Substitutions in a nanobody against a bacterial CPXCG protein

The target was a bacterial cysteine-rich protein containing a CPXCG motif. The site spanned helices, strands and loops, mixing exposed hydrophobic side chains with glutamines, arginines and many acidic residues.

Target sequence: MATTVDNYFQAGWRDQQHTCAACEWKGSSRAMVMELAEDVTEYDCPVCENPLLIVVHPDIDQVQAAAASGNEEAQQQLEIIASFPRPD

Starting nanobody: QVQLQESGGGLVQPGGSLRLSCAASGFTVSSSDLSWVRQAPGEGREWVSYIIGSGGDTYYARSVKGRFTIARDNVKNTLYLLMDSLKSDDTAVYYCARGFAFLRGREGYHHWGQGTQVTVSS

Predicted starting complex, target first:
Amino acid sequence: MATTVDNYFQAGWRDQQHTCAACEWKGSSRAMVMELAEDVTEYDCPVCENPLLIVVHPDIDQVQAAAASGNEEAQQQLEIIASFPRPD
Amino acid sequence: QVQLQESGGGLVQPGGSLRLSCAASGFTVSSSDLSWVRQAPGEGREWVSYIIGSGGDTYYARSVKGRFTIARDNVKNTLYLLMDSLKSDDTAVYYCARGFAFLRGREGYHHWGQGTQVTVSS
Repeated sequence: MATTVDNYFQAGWRDQQHTCAACEWKGSSRAMVMELAEDVTEYDCPVCENPLLIVVHPDIDQVQAAAASGNEEAQQQLEIIASFPRPD
Repeated sequence: QVQLQESGGGLVQPGGSLRLSCAASGFTVSSSDLSWVRQAPGEGREWVSYIIGSGGDTYYARSVKGRFTIARDNVKNTLYLLMDSLKSDDTAVYYCARGFAFLRGREGYHHWGQGTQVTVSS
């Protein structure tokens, strides 16, 4: 079954090795097929399309907490979010 | 003031190629997360491709992987979508968008261009 990552900013998940139970393919999410949805990103085996990894998208509180802890990606995202007025 | 302006759409035959451009102002494309999103008539928006500002990793929807390439030109401050092997199902208005695609809900996308029409028809 697919592994779930529920802290998008936790270190190391992009480098974690996965083994496809359906077909012997091995690799990290960088080599998988990404399917972007509203609340999660699914990463599928590039050979047989079996889902291997589900990454739950952060909410704004998680982005803020990660930025405060020094996460550079989160800091960059907060700058982008803060620079935009709401559309309305 | 952030602005995004798409161009490069048009009418092409199946199997054809197009290059879409998204000229950005008010921010630097090299440091921004940017997406191409498309919308066919009467359909919802469909994510097509994404480039992460930090590190520049690129991602593609399954329906376009291997046919489309997202790229950016930091000198011209412009995002591109290179589309090859076009199919009738690729007919849509294509938008570029700035924002964190991985932010829960739609609050991550704050700026959209006006779109450029791509029509693939024999």

Numbering is sequential along each chain and follows no antibody scheme. All structures and outcomes here are a structural model's predictions, and none was verified by experiment. Each round began from the running best, and its substitutions were carried forward only if they improved on it.

Round 1 changed Asp33 to Ser in CDR1 and Gly105 to Tyr in CDR3. Asp33 had hydrogen-bonded to target Gln77, while Gly105 had grazed target Glu38 and Asp39. Predicted affinity was essentially unchanged, so the start remained the running best. The model could not place this variant reliably, leaving its contacts unknown.

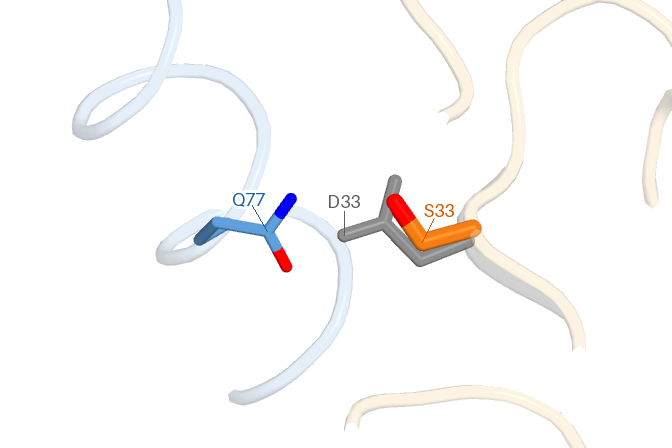
Asp33 to Ser, overlaid on the earlier pose near target Gln77, with the old side chain gray, the new one orange and the target blue. Dashes in these pictures mark polar contacts in a single prediction; the description keeps to bonds found in a majority of the models.

Round 2 changed His110 to Met in CDR3, where the histidine had rested against target Phe84. Predicted affinity rose sharply, making this the running best. Met110 only brushed that phenylalanine, but binder Tyr109 gained contacts with target Ile60 and Phe84, and binder Arg106 hydrogen-bonded to the backbone of target Ala37. The benefit may have come from letting the surrounding loop settle differently.

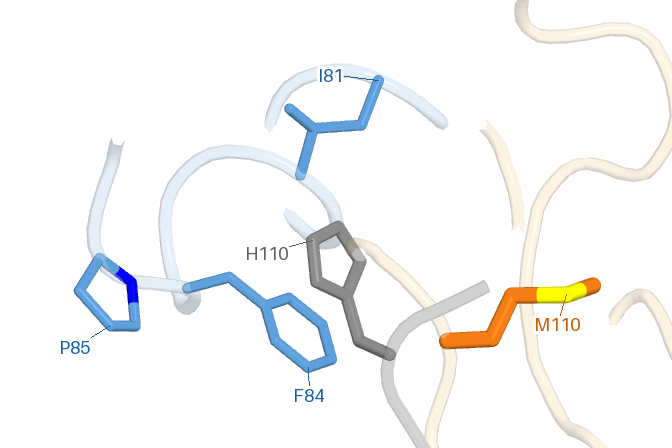
His110 to Met, with target Ile81, Phe84 and Pro85.

Round 3 combined Phe102 to Met with Glu107 to Val, both in CDR3. Phe102 had sat among target Tyr8, Met34, Leu36, Thr41 and His57, whereas Glu107 had no lasting partner. The variant was predicted to bind far more weakly. In a shifted pose, Val107 reached target Leu36, but Met102 lacked the contacts with target Met34 and Thr41. A flexible chain may have covered this patch less well than a broad ring, though either substitution could have contributed.

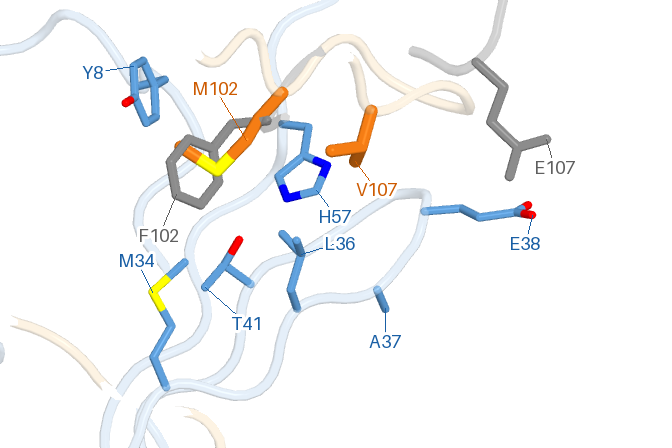
Phe102 to Met and Glu107 to Val, near target Tyr8, Met34, Leu36, Thr41 and His57.

In round 4, Arg106 to Ser accompanied Tyr109 to Val. These CDR3 residues had respectively bonded to the backbone of target Ala37 and lain against target Ile60, Ile81 and Phe84. Predicted affinity fell steeply. Ser106 made no stable contact, while Val109 touched target Ile80, Ile81 and Phe84 and formed a backbone hydrogen bond to target Gln77. Losing the arginine's bond and the contact with target Ile60 plausibly outweighed these gains.

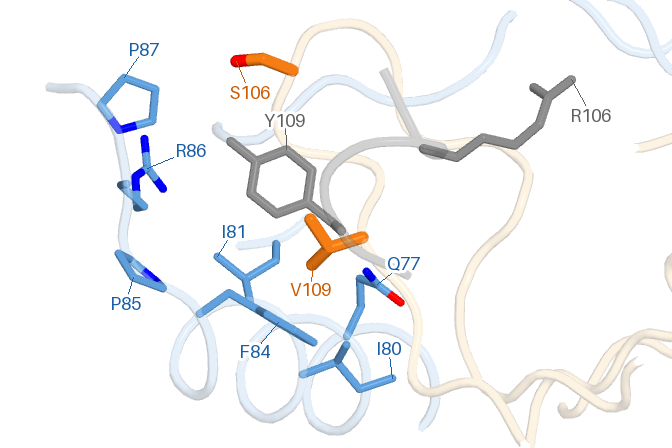
Tyr109 to Val and Arg106 to Ser, with target Gln77, Ile80, Ile81 and Phe84.

Round 5 changed Leu103 to Val, at a CDR3 position touching target Asp59, Ile60 and Ile81. This alone was predicted to weaken binding greatly. Val103 contacted target Ile60, Val63, Gln77 and Ile81, but the pose moved and binder Phe100 left target Pro58. The shorter, beta-branched side chain may have reached its partners at its neighbours' expense.

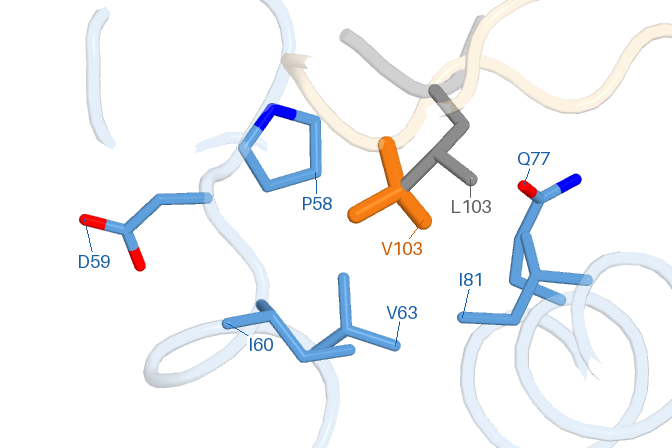
Leu103 to Val among target Pro58, Asp59, Ile60, Val63, Gln77 and Ile81.

Round 6 paired Phe100 to His with Arg106 to Val. Phe100, in CDR3, had nestled against target Tyr8, Phe9, Pro58 and Gln77, and Arg106 had bonded to target Ala37. By the model, the variant was less likely to bind. The pose shifted, His100 did not reach target Phe9, and Val106 touched target Ile60. A smaller, polar ring probably suited this largely hydrophobic patch less well, although its effect was not isolated.

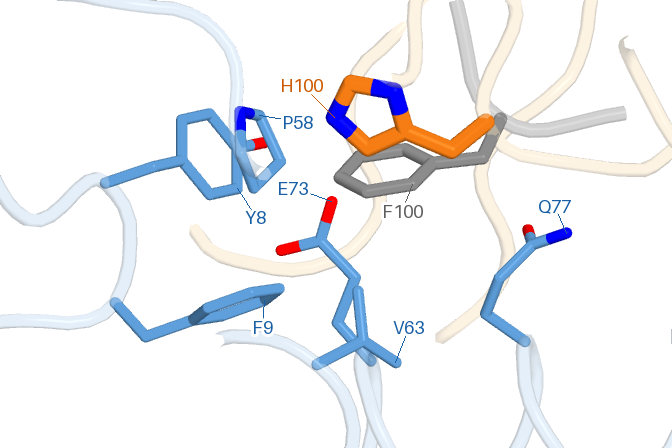
Phe100 to His, with target Tyr8, Phe9, Pro58 and Gln77.

Round 7 changed Met110 to Leu, replacing a residue that lightly touched target Phe84. Predicted affinity fell by a wide margin. Leucine made the same faint contact, so the local contacts did not explain the result. Elsewhere, binder Leu103 lost target Ile60 and Ile81, suggesting an indirect effect on CDR3.

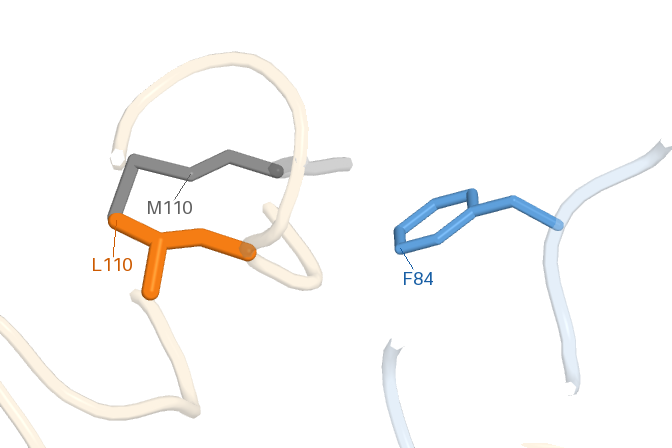
Met110 to Leu beside target Phe84.

Round 8 tried Phe100 to Val with Met110 to Phe. The first position had contacted target Tyr8, Phe9, Pro58 and Gln77, and the second had skimmed target Phe84. The model rated this pair much less likely to bind. No dependable pose emerged, so the loss could not be traced to particular contacts.

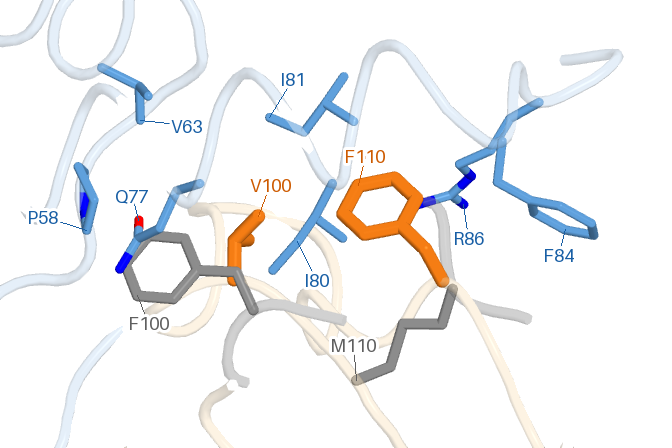
Phe100 to Val and Met110 to Phe, with target Pro58, Gln77, Ile80 and Phe84.

Round 9 changed Asp33 to Leu and Tyr109 to Leu. Asp33 had hydrogen-bonded to target Gln77, and Tyr109 had covered target Ile60, Ile81 and Phe84. The variant was predicted to bind more tightly and became the running best.

The pose shifted, with Leu33 grazing target Tyr8 and Glu73. Leu109 stayed against target Phe84 and bonded through its backbone to target Gln77, while binder Ser31 and Ser32 gained hydrogen bonds to target Gln76. Removing a negative charge beside an acidic helix may have helped, but neither substitution was tested alone.

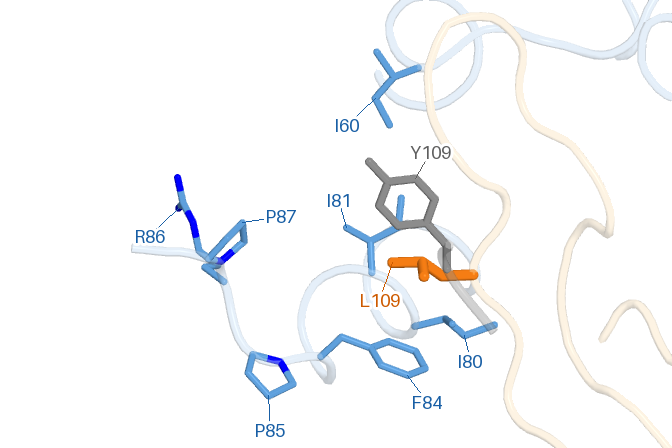
Tyr109 to Leu, with target Ile60, Ile80, Ile81 and Phe84.

Round 10 combined Tyr59 to Gly in CDR2 with Arg98 to Tyr in CDR3. Tyr59 had hydrogen-bonded to target Arg14 and Ser29 and leaned on target Arg30 and Tyr43. Arg98 had formed a salt bridge with target Glu79, bonded to target Gln76 and touched target Ile80. Predicted affinity dropped sharply. The variant had no reliable pose, but removing two side chains that each combined packing with polar bonds was a likely cause.

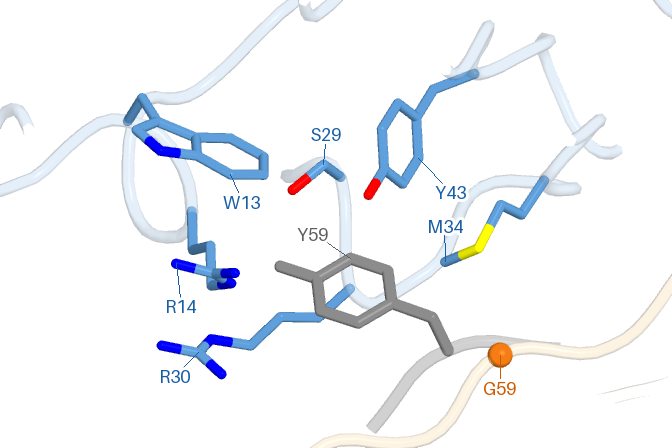
Tyr59 to Gly, with target Arg14, Ser29, Arg30 and Tyr43.

In round 11 came Ile52 to Ser, in CDR2, and Leu109 to Lys. Ile52 had pressed against target Arg14, while Leu109 had contacted target Gln77 and Phe84. Together they were predicted to strengthen binding, and both entered the running best. Lys109 preserved the leucine's contacts, Ser52 lightly touched target Arg14 and Glu73, and binder Tyr50 gained a hydrogen bond to that arginine. Serine may have made room for this bond, and lysine may have complemented the target's negative charge.

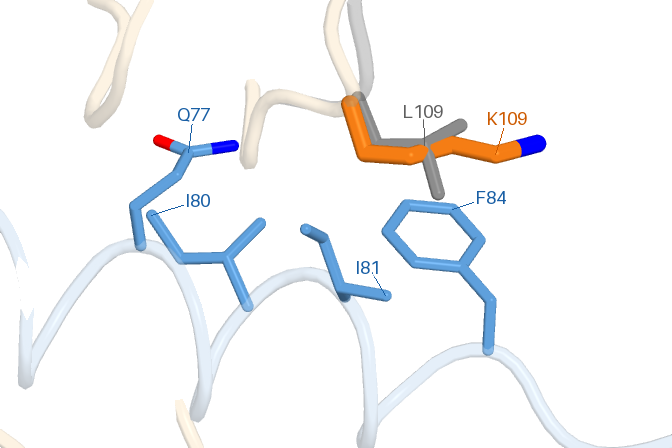
Leu109 to Lys, with target Gln77, Ile80, Ile81 and Phe84.

Round 12 changed Ser54 to Thr and Asp57 to Glu in CDR2. Ser54 had brushed target Glu73, and Asp57 had lain against target Arg14 and Arg30, forming a salt bridge with the latter. The pair was predicted to bind much more weakly. Glu57 bridged both arginines and Thr54 grazed target Glu72 and Glu73, but binder Tyr50 lost its bond to target Arg14 and binder Tyr59 its packing there. The added salt bridge may have disrupted a better arrangement around that arginine.

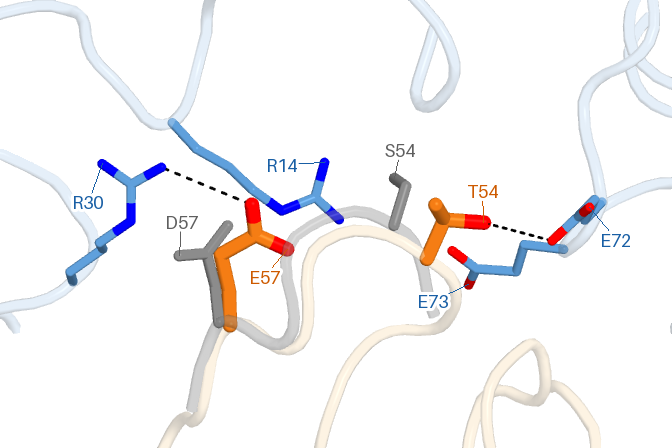
Asp57 to Glu and Ser54 to Thr, with target Arg14, Arg30, Glu72 and Glu73.

Round 13 paired Gly53 to Asp, in CDR2, with Phe100 to Ile. The glycine's backbone had bonded to target Glu73, and Phe100 had touched target Tyr8, Phe9, Pro58, Glu73 and Gln77. A large fall in predicted affinity followed. Asp53 placed a negative charge beside target Glu73, and Ile100 missed target Tyr8 and Pro58. Repulsion and poorer packing could both have contributed.

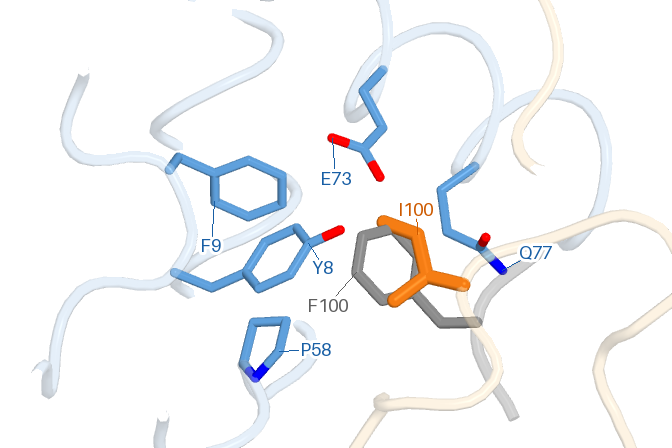
Phe100 to Ile among target Tyr8, Phe9, Pro58, Glu73 and Gln77.

Round 14 tried Gly53 to Met with Lys109 to Tyr. Their backbones had bonded to target Glu73 and Gln77 respectively, and Lys109 had also touched target Phe84. Binding was predicted to weaken. Met53 lay against target Glu72, Glu73 and Gln76, and Tyr109 against target Ile81 and Phe84, but both backbone bonds disappeared. Binder Ser31 and Ser32 also lost hydrogen bonds to target Gln76, suggesting that added bulk disturbed the fit along the helix.

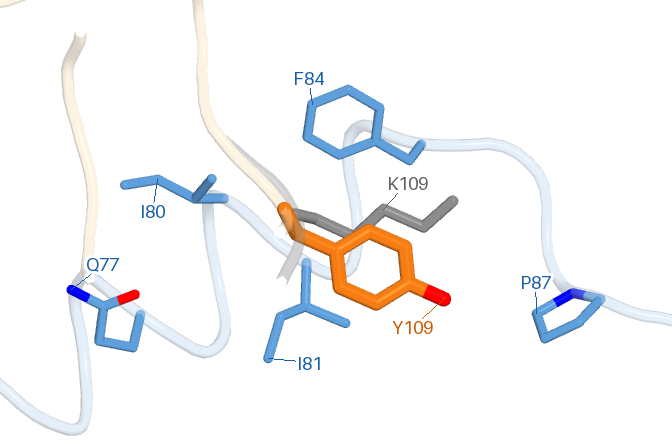
Lys109 to Tyr, with target Gln77, Ile80, Ile81 and Phe84.

Round 15 changed Gly53 to Val and Phe100 to His, replacing the glycine bonded to target Glu73 and the ring beside target Tyr8, Phe9 and Pro58. Predicted affinity fell. Val53 touched target Glu73 without the backbone bond, and His100 lacked the contacts with target Phe9 and Glu73. Either loss might have been responsible.

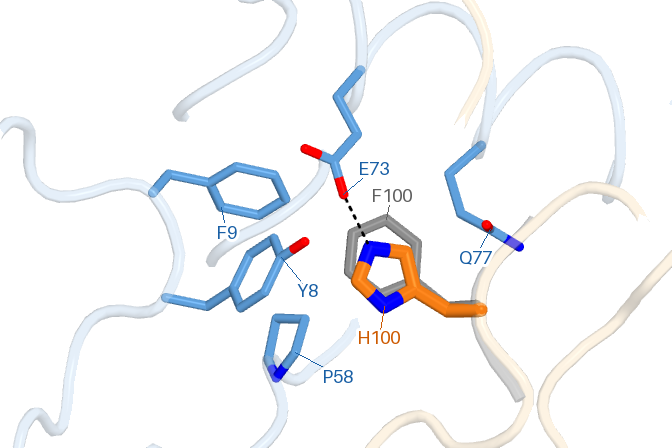
Phe100 to His among target Tyr8, Phe9, Pro58, Glu73 and Gln77.

Round 16 combined Phe100 to Ser with Arg104 to Tyr in CDR3. Phe100 had occupied the patch around target Phe9. Arg104 had run along target Val56 and His57, with a salt bridge to target Asp59 and hydrogen bonds to target Gln62 and the backbone of target Pro58. By the model, binding became less likely. Ser100 kept only a backbone bond to target Gln77, and Tyr104 found no consistent partner, so lost packing and lost charge pairing probably both mattered.

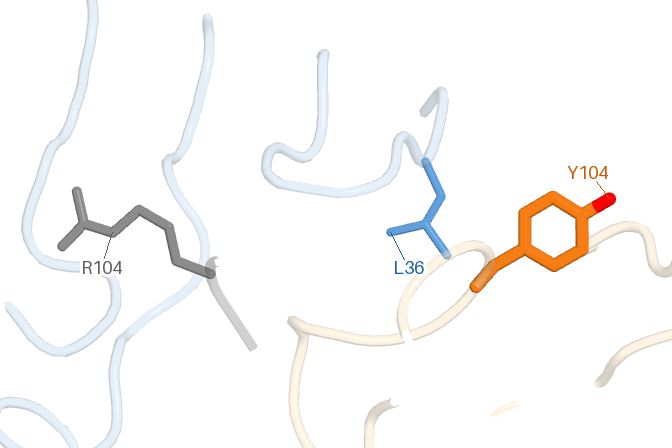
Arg104 to Tyr near target Leu36, with the old binder overlaid on the new pose.

Round 17 changed Ser52 to Ile and Arg104 to Ser. Ser52 had grazed target Arg14 and Glu73, and Arg104 had engaged target Val56 through Asp59, plus target Gln62. The variant was predicted to bind more weakly. Ile52 again pressed on target Arg14, binder Tyr50 lost its bond there, and Ser104 held no stable contact. This fitted the idea that isoleucine crowded the tyrosine's bond, although losing Arg104 could also have explained the result.

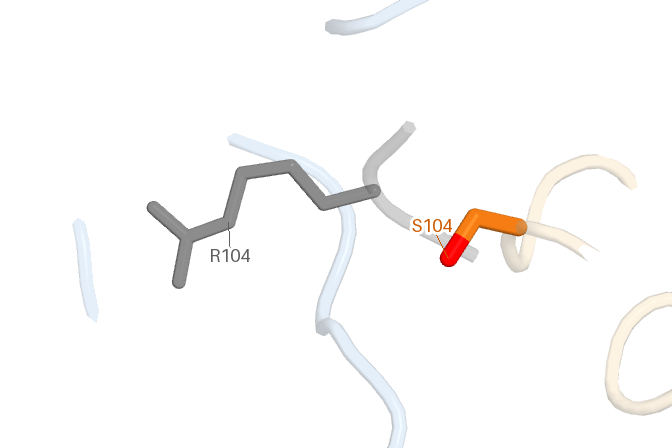
Arg104 to Ser, with the old binder overlaid on the new pose and no target residue close enough to show.

The best design overall came from round 11. It carried Asp33 to Leu, Ile52 to Ser, Tyr109 to Lys and His110 to Met, and was predicted to bind far more tightly than the start.

Best design: QVQLQESGGGLVQPGGSLRLSCAASGFTVSSSLLSWVRQAPGEGREWVSYISGSGGDTYYARSVKGRFTIARDNVKNTLYLLMDSLKSDDTAVYYCARGFAFLRGREGKMHWGQGTQVTVSS

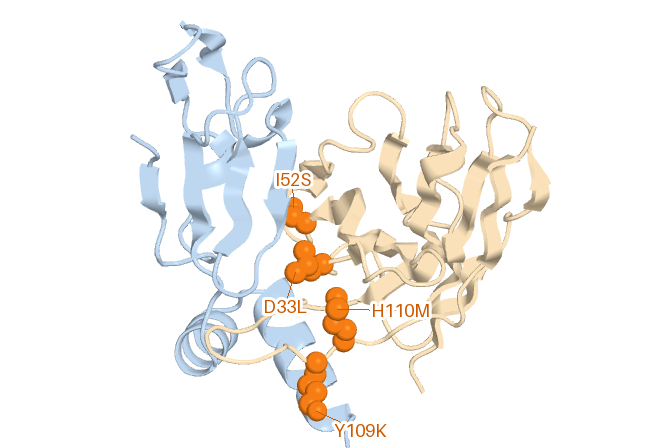
The whole final complex, with the target pale blue, the binder pale orange and the side chains that differ from the start as orange spheres.

For this target, the predictions favored a CDR3 with Phe100 against target Tyr8, Phe9 and Pro58, Phe102 beside target Leu36 and His57, and leucine over valine at position 103. They favored arginines at binder positions 98 and 104, paired with target Glu79 and Asp59. Methionine outperformed histidine and leucine at position 110 despite little direct contact, and the better designs had leucine or lysine at 109, against target Phe84.

In CDR1 and CDR2, the predictions favored Leu33, serines at 31 and 32 bonding to target Gln76, and Gly53 bonding to target Glu73. Around target Arg14 and Arg30, the preferred binder residues were Tyr50, a small Ser52, Asp57 and Tyr59. Only positions 103 and 110 were tested singly, so the other preferences were less certain. The predictions argued against smaller replacements for the two phenylalanines, bulk or negative charge at position 53, and new contacts made at the cost of existing hydrogen bonds.